Editing a minibinder against methionine synthase reductase

The target is the flavodoxin-like domain of rat methionine synthase reductase.

Target sequence: FLLLYATQRGQAKAIAEEISEQALSHGFSADLHCVSESEKYDLKTETGPLVMVVSTTGTGDPPDTARKFVKEIHNKTLPTDFFAHLWYGLLGLGDSEYTYFCNGGKVIDKRLQELGAQHFYDTGHADDCVGLELVVEPWIDGLW

Starting binder sequence: SEAERRWLMRSRERRESLLARLRGKLEEAREAGDEDKVAKWRNYVGQAERLVRDVRRRLAAVQ

Here is the predicted structure of the unmutated complex.
């Protein structure tokens, strides 16, 4: 399966790496990339499920590494069935002390669904204010 | 499987670290006399304790 992370400070990358390692114990092979590495993946032709881990900046935006990705999926010329083939799970990271809790992940999640993508698994919203692990650990447990 | 045991061990370490951090926040709230924060952090500590018990039980089952 395809595993993408969008990180500002490395937290989403570390979580994605843990998912990739746990995948091996369950008999899966993750194709792990940073979302900025657009030459290494292609969602339009992806035949397997997508898993994303997305952090949120202090201003409520997706990370800088996701800027190109976010711009591309928000192209208004894309048809509403552009990603109808795509099944995905998304884990959003945020901080509930900020107005835009997990907004980096929410922006991407909303747009993917507008383009026809479907969840295979409930979206996770981890809170750095408390401890990301409180949500992350059970979310990963249920991914398999 | 051995791979399952390895990631359970790492998960146990992360959950135990989380529990220790949350217990520290609870103690800080108690020292400050902030009853609202004491109740909040006690609830989170309870959630973390359940996560630790779960992973310890699962790890024992694969050993």
């Amino acid at each position: 399966f395809l595993l993408l992370y969008a990180t500002q400070r490395g937290q989403a990358k570390a979580i994605a790496e843990e998912i990739s390692e746990q995948a091996l114990s369950h008999g899966f092979s993750a194709d792990l990339h940073c979302v900025s590495e657009s030459e290494k993946y292609d969602l339009k032709t992806e035949t397997g499920p997508l898993v994303m881990v997305v952090s949120t900046t202090g201003t409520g935006d997706p990370p800088d590494t996701a800027r190109k990705f976010v711009k591309e999926i928000h192209n208004k010329t894309l048809p509403t069935d552009f990603f109808a083939h795509l099944w995905y799970g998304l884990l959003g990271l945020g901080d509930s002390e900020y107005t835009y809790f997990c907004n980096g992940g929410k922006v991407i999640d909303k747009r993917l669904q507008e383009l026809g993508a479907q969840h295979f698994y409930d979206t996770g919203h981890a809170d750095d204010c408390v401890g990301l692990e409180l949500v992350v650990e059970p979310w990963i447990d249920g991914l398999w | 499987s051995e791979a399952e045991r390895r990631w359970l061990m790492r998960s146990r370490e992360r959950r135990e670290s989380l529990l220790a951090r949350l217990r520290g926040k609870l103690e800080e709230a108690r020292e400050a006399g902030d009853e609202d924060k004491v109740a909040k952090w006690r609830n989170y500590v309870g959630q973390a304790e359940r996560l630790v018990r779960d992973v310890r039980r699962r790890l024992a089952a694969v050993q």

All structures and binding effects here are model predictions, so experiments might show something different.

The first step edits K to Q at position 40, where the lysine on the binder's second helix makes no lasting target contact. How does this variant compare with the starting design, our initial reference?

Result: It is predicted to bind about as well, so the reference stays. The glutamine also makes no lasting contact.

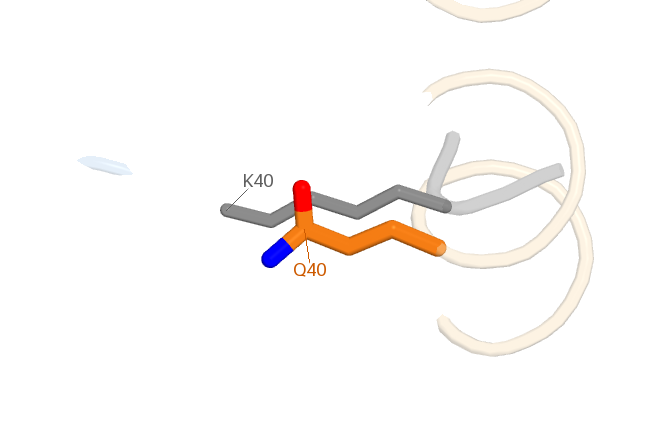
K to Q at position 40, old side chain gray and new orange, with no target residue (otherwise blue) close enough to draw. Dashes in these pictures mark polar contacts in a single prediction; the text goes by what most predictions agree on, which may be fewer bonds.

In the binder's first helix, W7 rests against target Q22. Does W to S at position 7 make the binder stick better?

Result: Yes, predicted binding improves greatly, and this becomes the reference. The serine only grazes target E18 and Q22, and binder R10 loses its salt bridge to target E21. These contacts do not explain the gain.

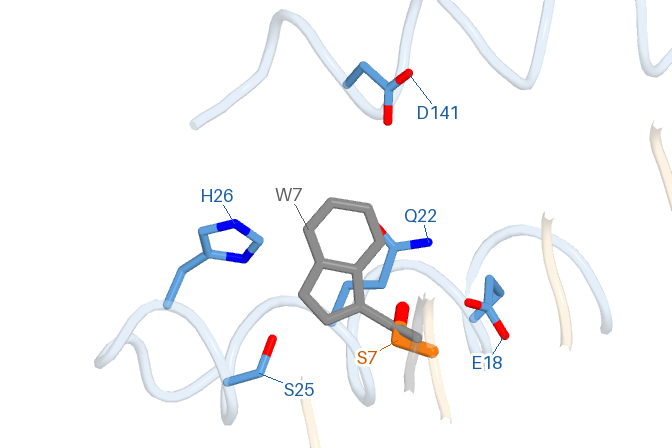
W to S at position 7, with target E18, Q22, S25, H26 and D141.

Near the start of that helix, A3 just brushes target S25. Would I regret ordering A to L at position 3?

Result: No, modelled binding improves, and the edit is carried forward. The leucine lies against target L24 and S25, so its longer nonpolar side chain probably buries surface that alanine cannot reach.

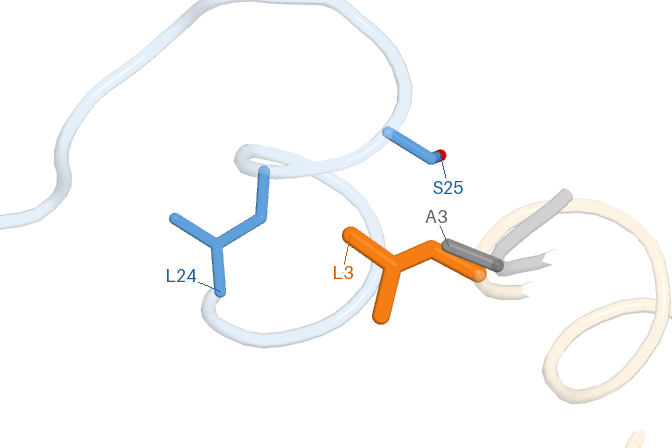
A to L at position 3, with target L24 and S25.

Binder R10, also in the first helix, forms a salt bridge with target E18. How does R to Y at position 10 affect binding?

Result: The variant is predicted to bind more weakly than the reference, so R10 stays. The tyrosine finds no stable partner, and the likely cost is the lost charge pairing with the glutamate.

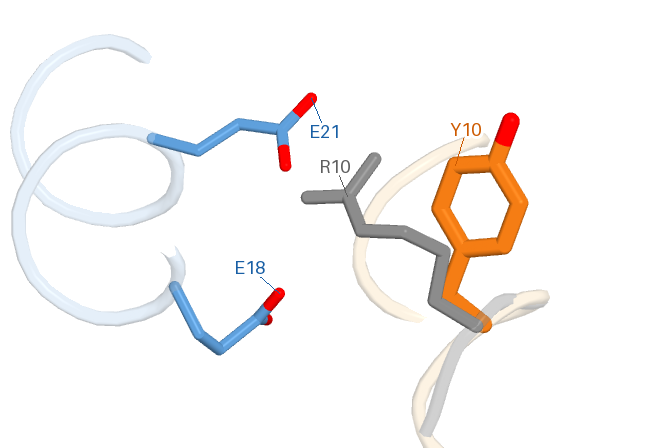
R to Y at position 10, with target E18 and E21.

Binder S7 has only glancing contact with target E18 and Q22. With L3 in place, does S to W at position 7 tighten binding?

Result: No, computed binding stays roughly where it was, and S7 remains. The tryptophan meets target Q22 and H26 and hydrogen-bonds to S25, while binder L3 and R10 pick up target E21. The earlier advantage of serine apparently depends on its surroundings, perhaps on position 3, one helical turn away.

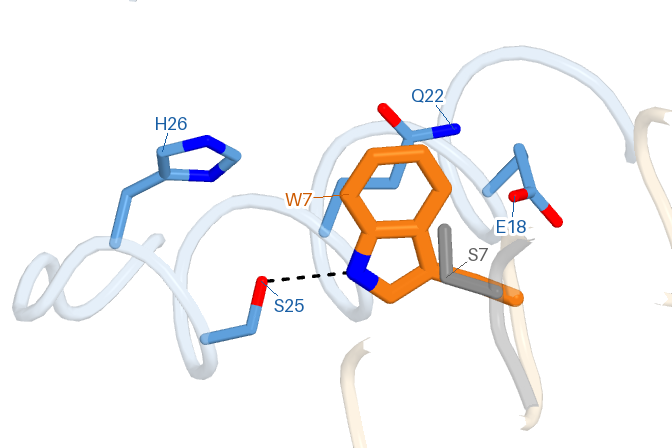
S to W at position 7, with target E18, Q22, S25 and H26.

This step pairs S to W at position 7, beside target E18 and Q22, with D to S at position 54, where the second-helix aspartate sits near the like-charged target D141. Would I regret ordering the pair?

Result: Not really; predicted binding is about unchanged, and neither edit is kept. W7 makes the same contacts as in the previous step, and binder R6 and R10 form salt bridges with target E21. S54 has no lasting contact, and removing the possible repulsion brings no evident benefit.

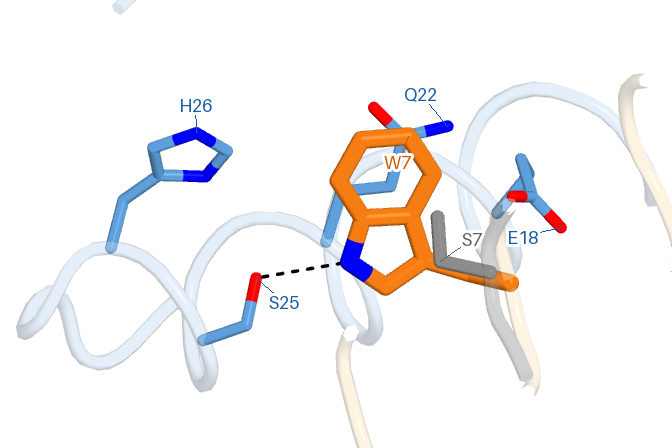
S to W at position 7, beside target E18, Q22, S25 and H26.

Binder G46, in the second helix, does not engage the target. How does G to T at position 46 compare with the reference?

Result: It is expected to bind much as the reference does, and is set aside. The threonine likewise finds no target partner.

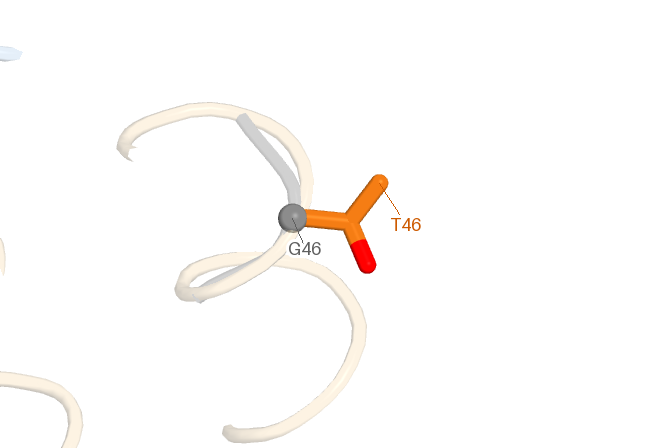
G to T at position 46, with no target residue close enough to draw.

On the same helix, W41 leans on target V130. Does W to F at position 41 help the binder hold on?

Result: No, modelled binding hardly moves, so W41 stays. The smaller ring loses V130, while binder K25 gains a hydrogen bond to the backbone of target C129. Either the ring contact matters little or the new bond offsets its loss.

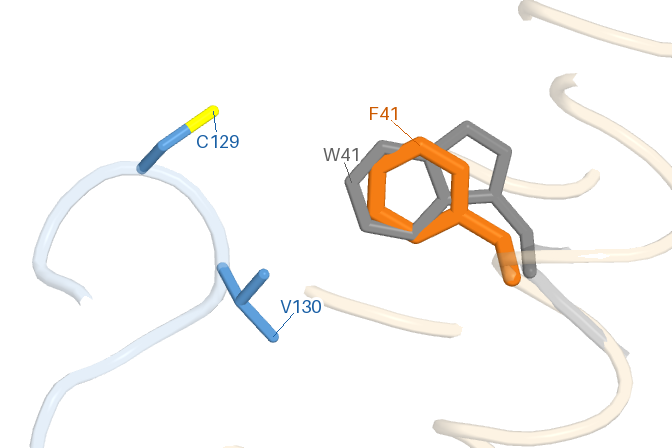
W to F at position 41, with target C129 and V130.

Binder L18, in the first helix, nestles against target G131, E133 and L134, while D36 in the second has no lasting contact. Would I regret combining L to A at position 18 with D to E at position 36?

Result: Probably; predicted binding gets worse, and both are dropped. A18 retains only target E133, and binder E36 stays unengaged. Target L134 also loses binder Q47 and gains L22. Lost nonpolar packing is a plausible cause, though this step does not separate the edits.

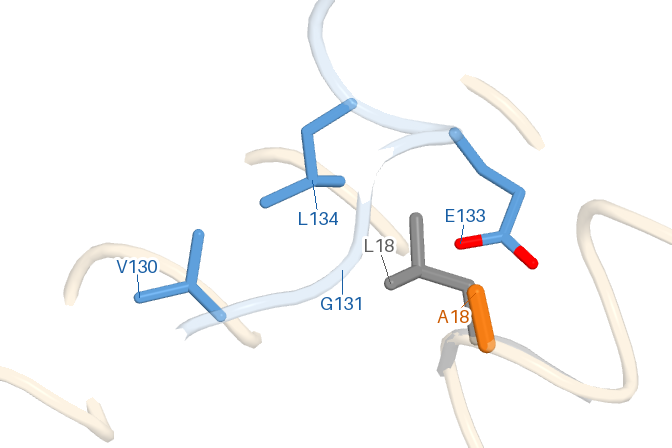
L to A at position 18, with target V130, G131, E133 and L134.

Neither K25 nor E27, late in the binder's first helix, touches the target consistently. How does binding respond to K to R at position 25 together with E to R at position 27?

Result: The variant is predicted to bind slightly more tightly and becomes the reference. R25 hydrogen-bonds to the backbone of C129 in a target loop, while R27 finds no partner. The bond may help, as may extra positive charge near an acidic surface, but neither edit can be credited alone.

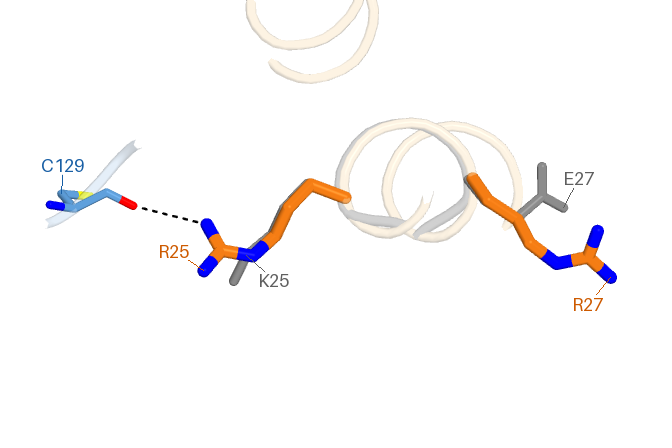
K to R at position 25 and E to R at position 27, with target C129.

In this reference, binder S7 still skims target E18 and Q22. Does S to W at position 7 improve the grip here?

Result: No, computed binding is about level, and S7 stays. The tryptophan again reaches target Q22, S25 and H26, and binder L3 adds target E21. A broader contact is not necessarily a better one.

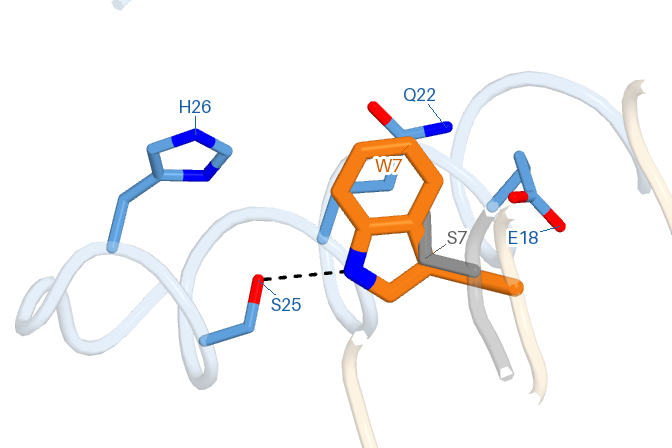
S to W at position 7, near target E18, Q22, S25 and H26.

Binder R25 donates a hydrogen bond to the backbone of target C129. Is R to N at position 25 an edit I would regret?

Result: Not really; predicted binding is essentially unchanged, though the reference keeps R25. The shorter asparagine loses the bond, suggesting it is dispensable. Binder L18 also lets go of target G131, and binder L22 replaces Q47 against target L134.

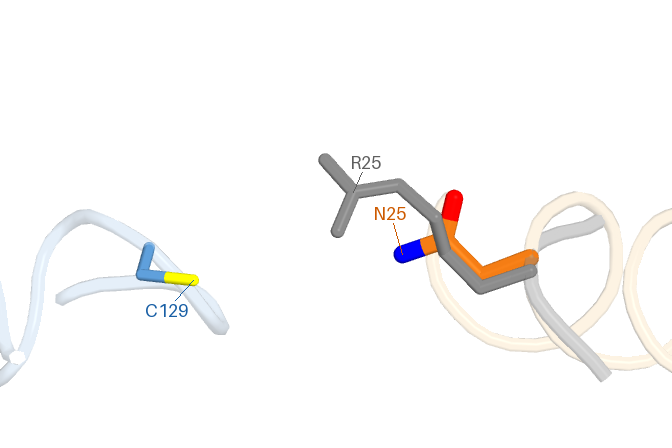
R to N at position 25, with target C129.

Binder Q47, in the second helix, lies against target L134. How does Q to M at position 47 fare?

Result: It is modelled to bind about as the reference does, and is not kept. Methionine covers the same leucine, while binder L18 loses target G131. A greasier side chain here seems to add little.

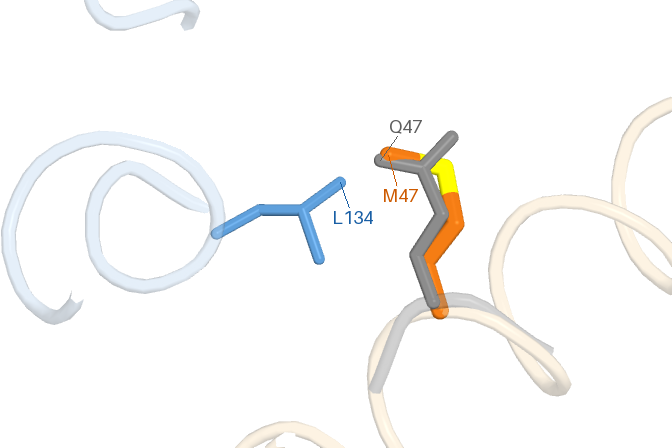
Q to M at position 47, with target L134.

Binder L18 spans target G131, E133 and L134. Does L to V at position 18 make the binder stick better?

Result: No, it makes predicted binding worse, so L18 stays. Like alanine, valine reaches only target E133, and binder L22 replaces Q47 at target L134. That swap and the loss of G131 are both tolerated in the N25 variant, which points to leucine's reach to L134 as the likely key.

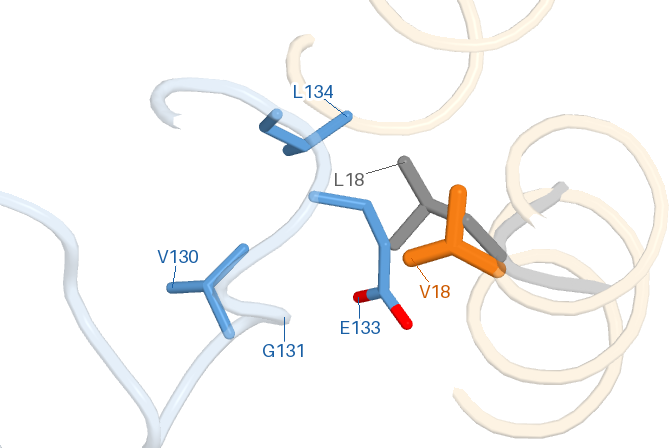
L to V at position 18, with target V130, G131, E133 and L134.

Binder S7 still grazes target E18 and Q22, and D54 still faces target D141. With R25 and R27 present, would I regret S to W at position 7 plus D to S at position 54?

Result: Not really; expected binding is about the same, and the reference stands. W7 contacts target Q22, S25 and H26, while S54 has no partner. Binder R6 pairs with target E21, and binder L3 slips off target S25. Again, relieving the like charges shows no clear payoff.

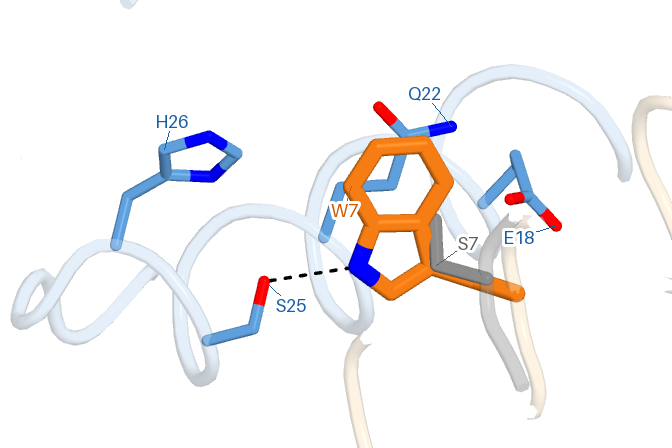
S to W at position 7, alongside target E18, Q22, S25 and H26.

Binder L3 rests on target L24 and S25, and R25 bonds to target C129. How does a variant with L to R at position 3 and R to K at position 25 compare?

Result: It is predicted to bind slightly more weakly, and is dropped. R3 keeps both neighbors and adds a salt bridge to target E21, while K25 scarcely reaches C129. Arginine may suit the patch around L24 less well than leucine, but the edits are not tested separately.

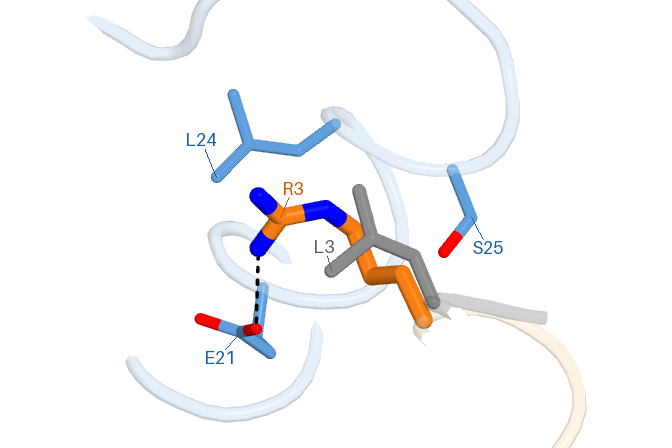
L to R at position 3, with target E21, L24 and S25.

Which design comes out best overall? It carries A to L at position 3, W to S at position 7, K to R at position 25 and E to R at position 27. It is predicted to bind far better than the start, with moderate confidence in the modelled interface.

Final binder sequence: SELERRSLMRSRERRESLLARLRGRLREAREAGDEDKVAKWRNYVGQAERLVRDVRRRLAAVQ

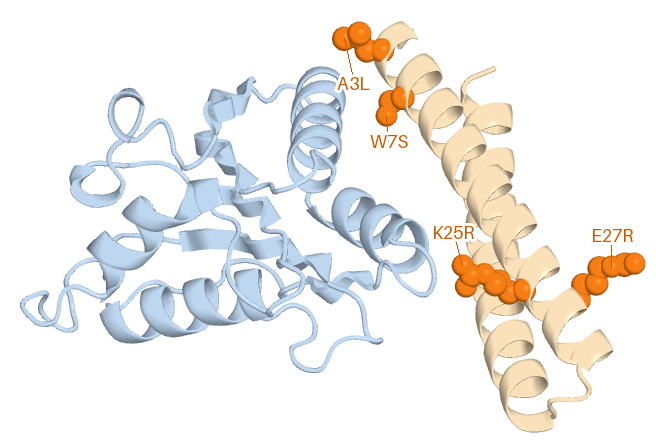
The final complex, target pale blue and binder pale orange, with side chains that differ from the start as orange spheres.

What does this target want from a binder? The predictions favor leucine at position 18 to reach target L134, arginine at position 10 to pair with target E18, and leucine at position 3 against target L24 and S25. Serine at position 7 helps greatly at first, although tryptophan does about as well once L3 is present.

In the model, binder R14, R15, R21 and R58 pair with the target's acidic E18, E133, E137 and D141, and binder S11 hydrogen-bonds to E137. Binder Y44 and L51 cover the target's nonpolar V130, L134 and P138. No step tests these binder positions, whereas the edits at 40, 41, 46, 47 and 54 make little difference. The predictions favor keeping positive charges around a nonpolar contact patch, and argue against shortening L18 or trading the charge of R10 for an aromatic ring.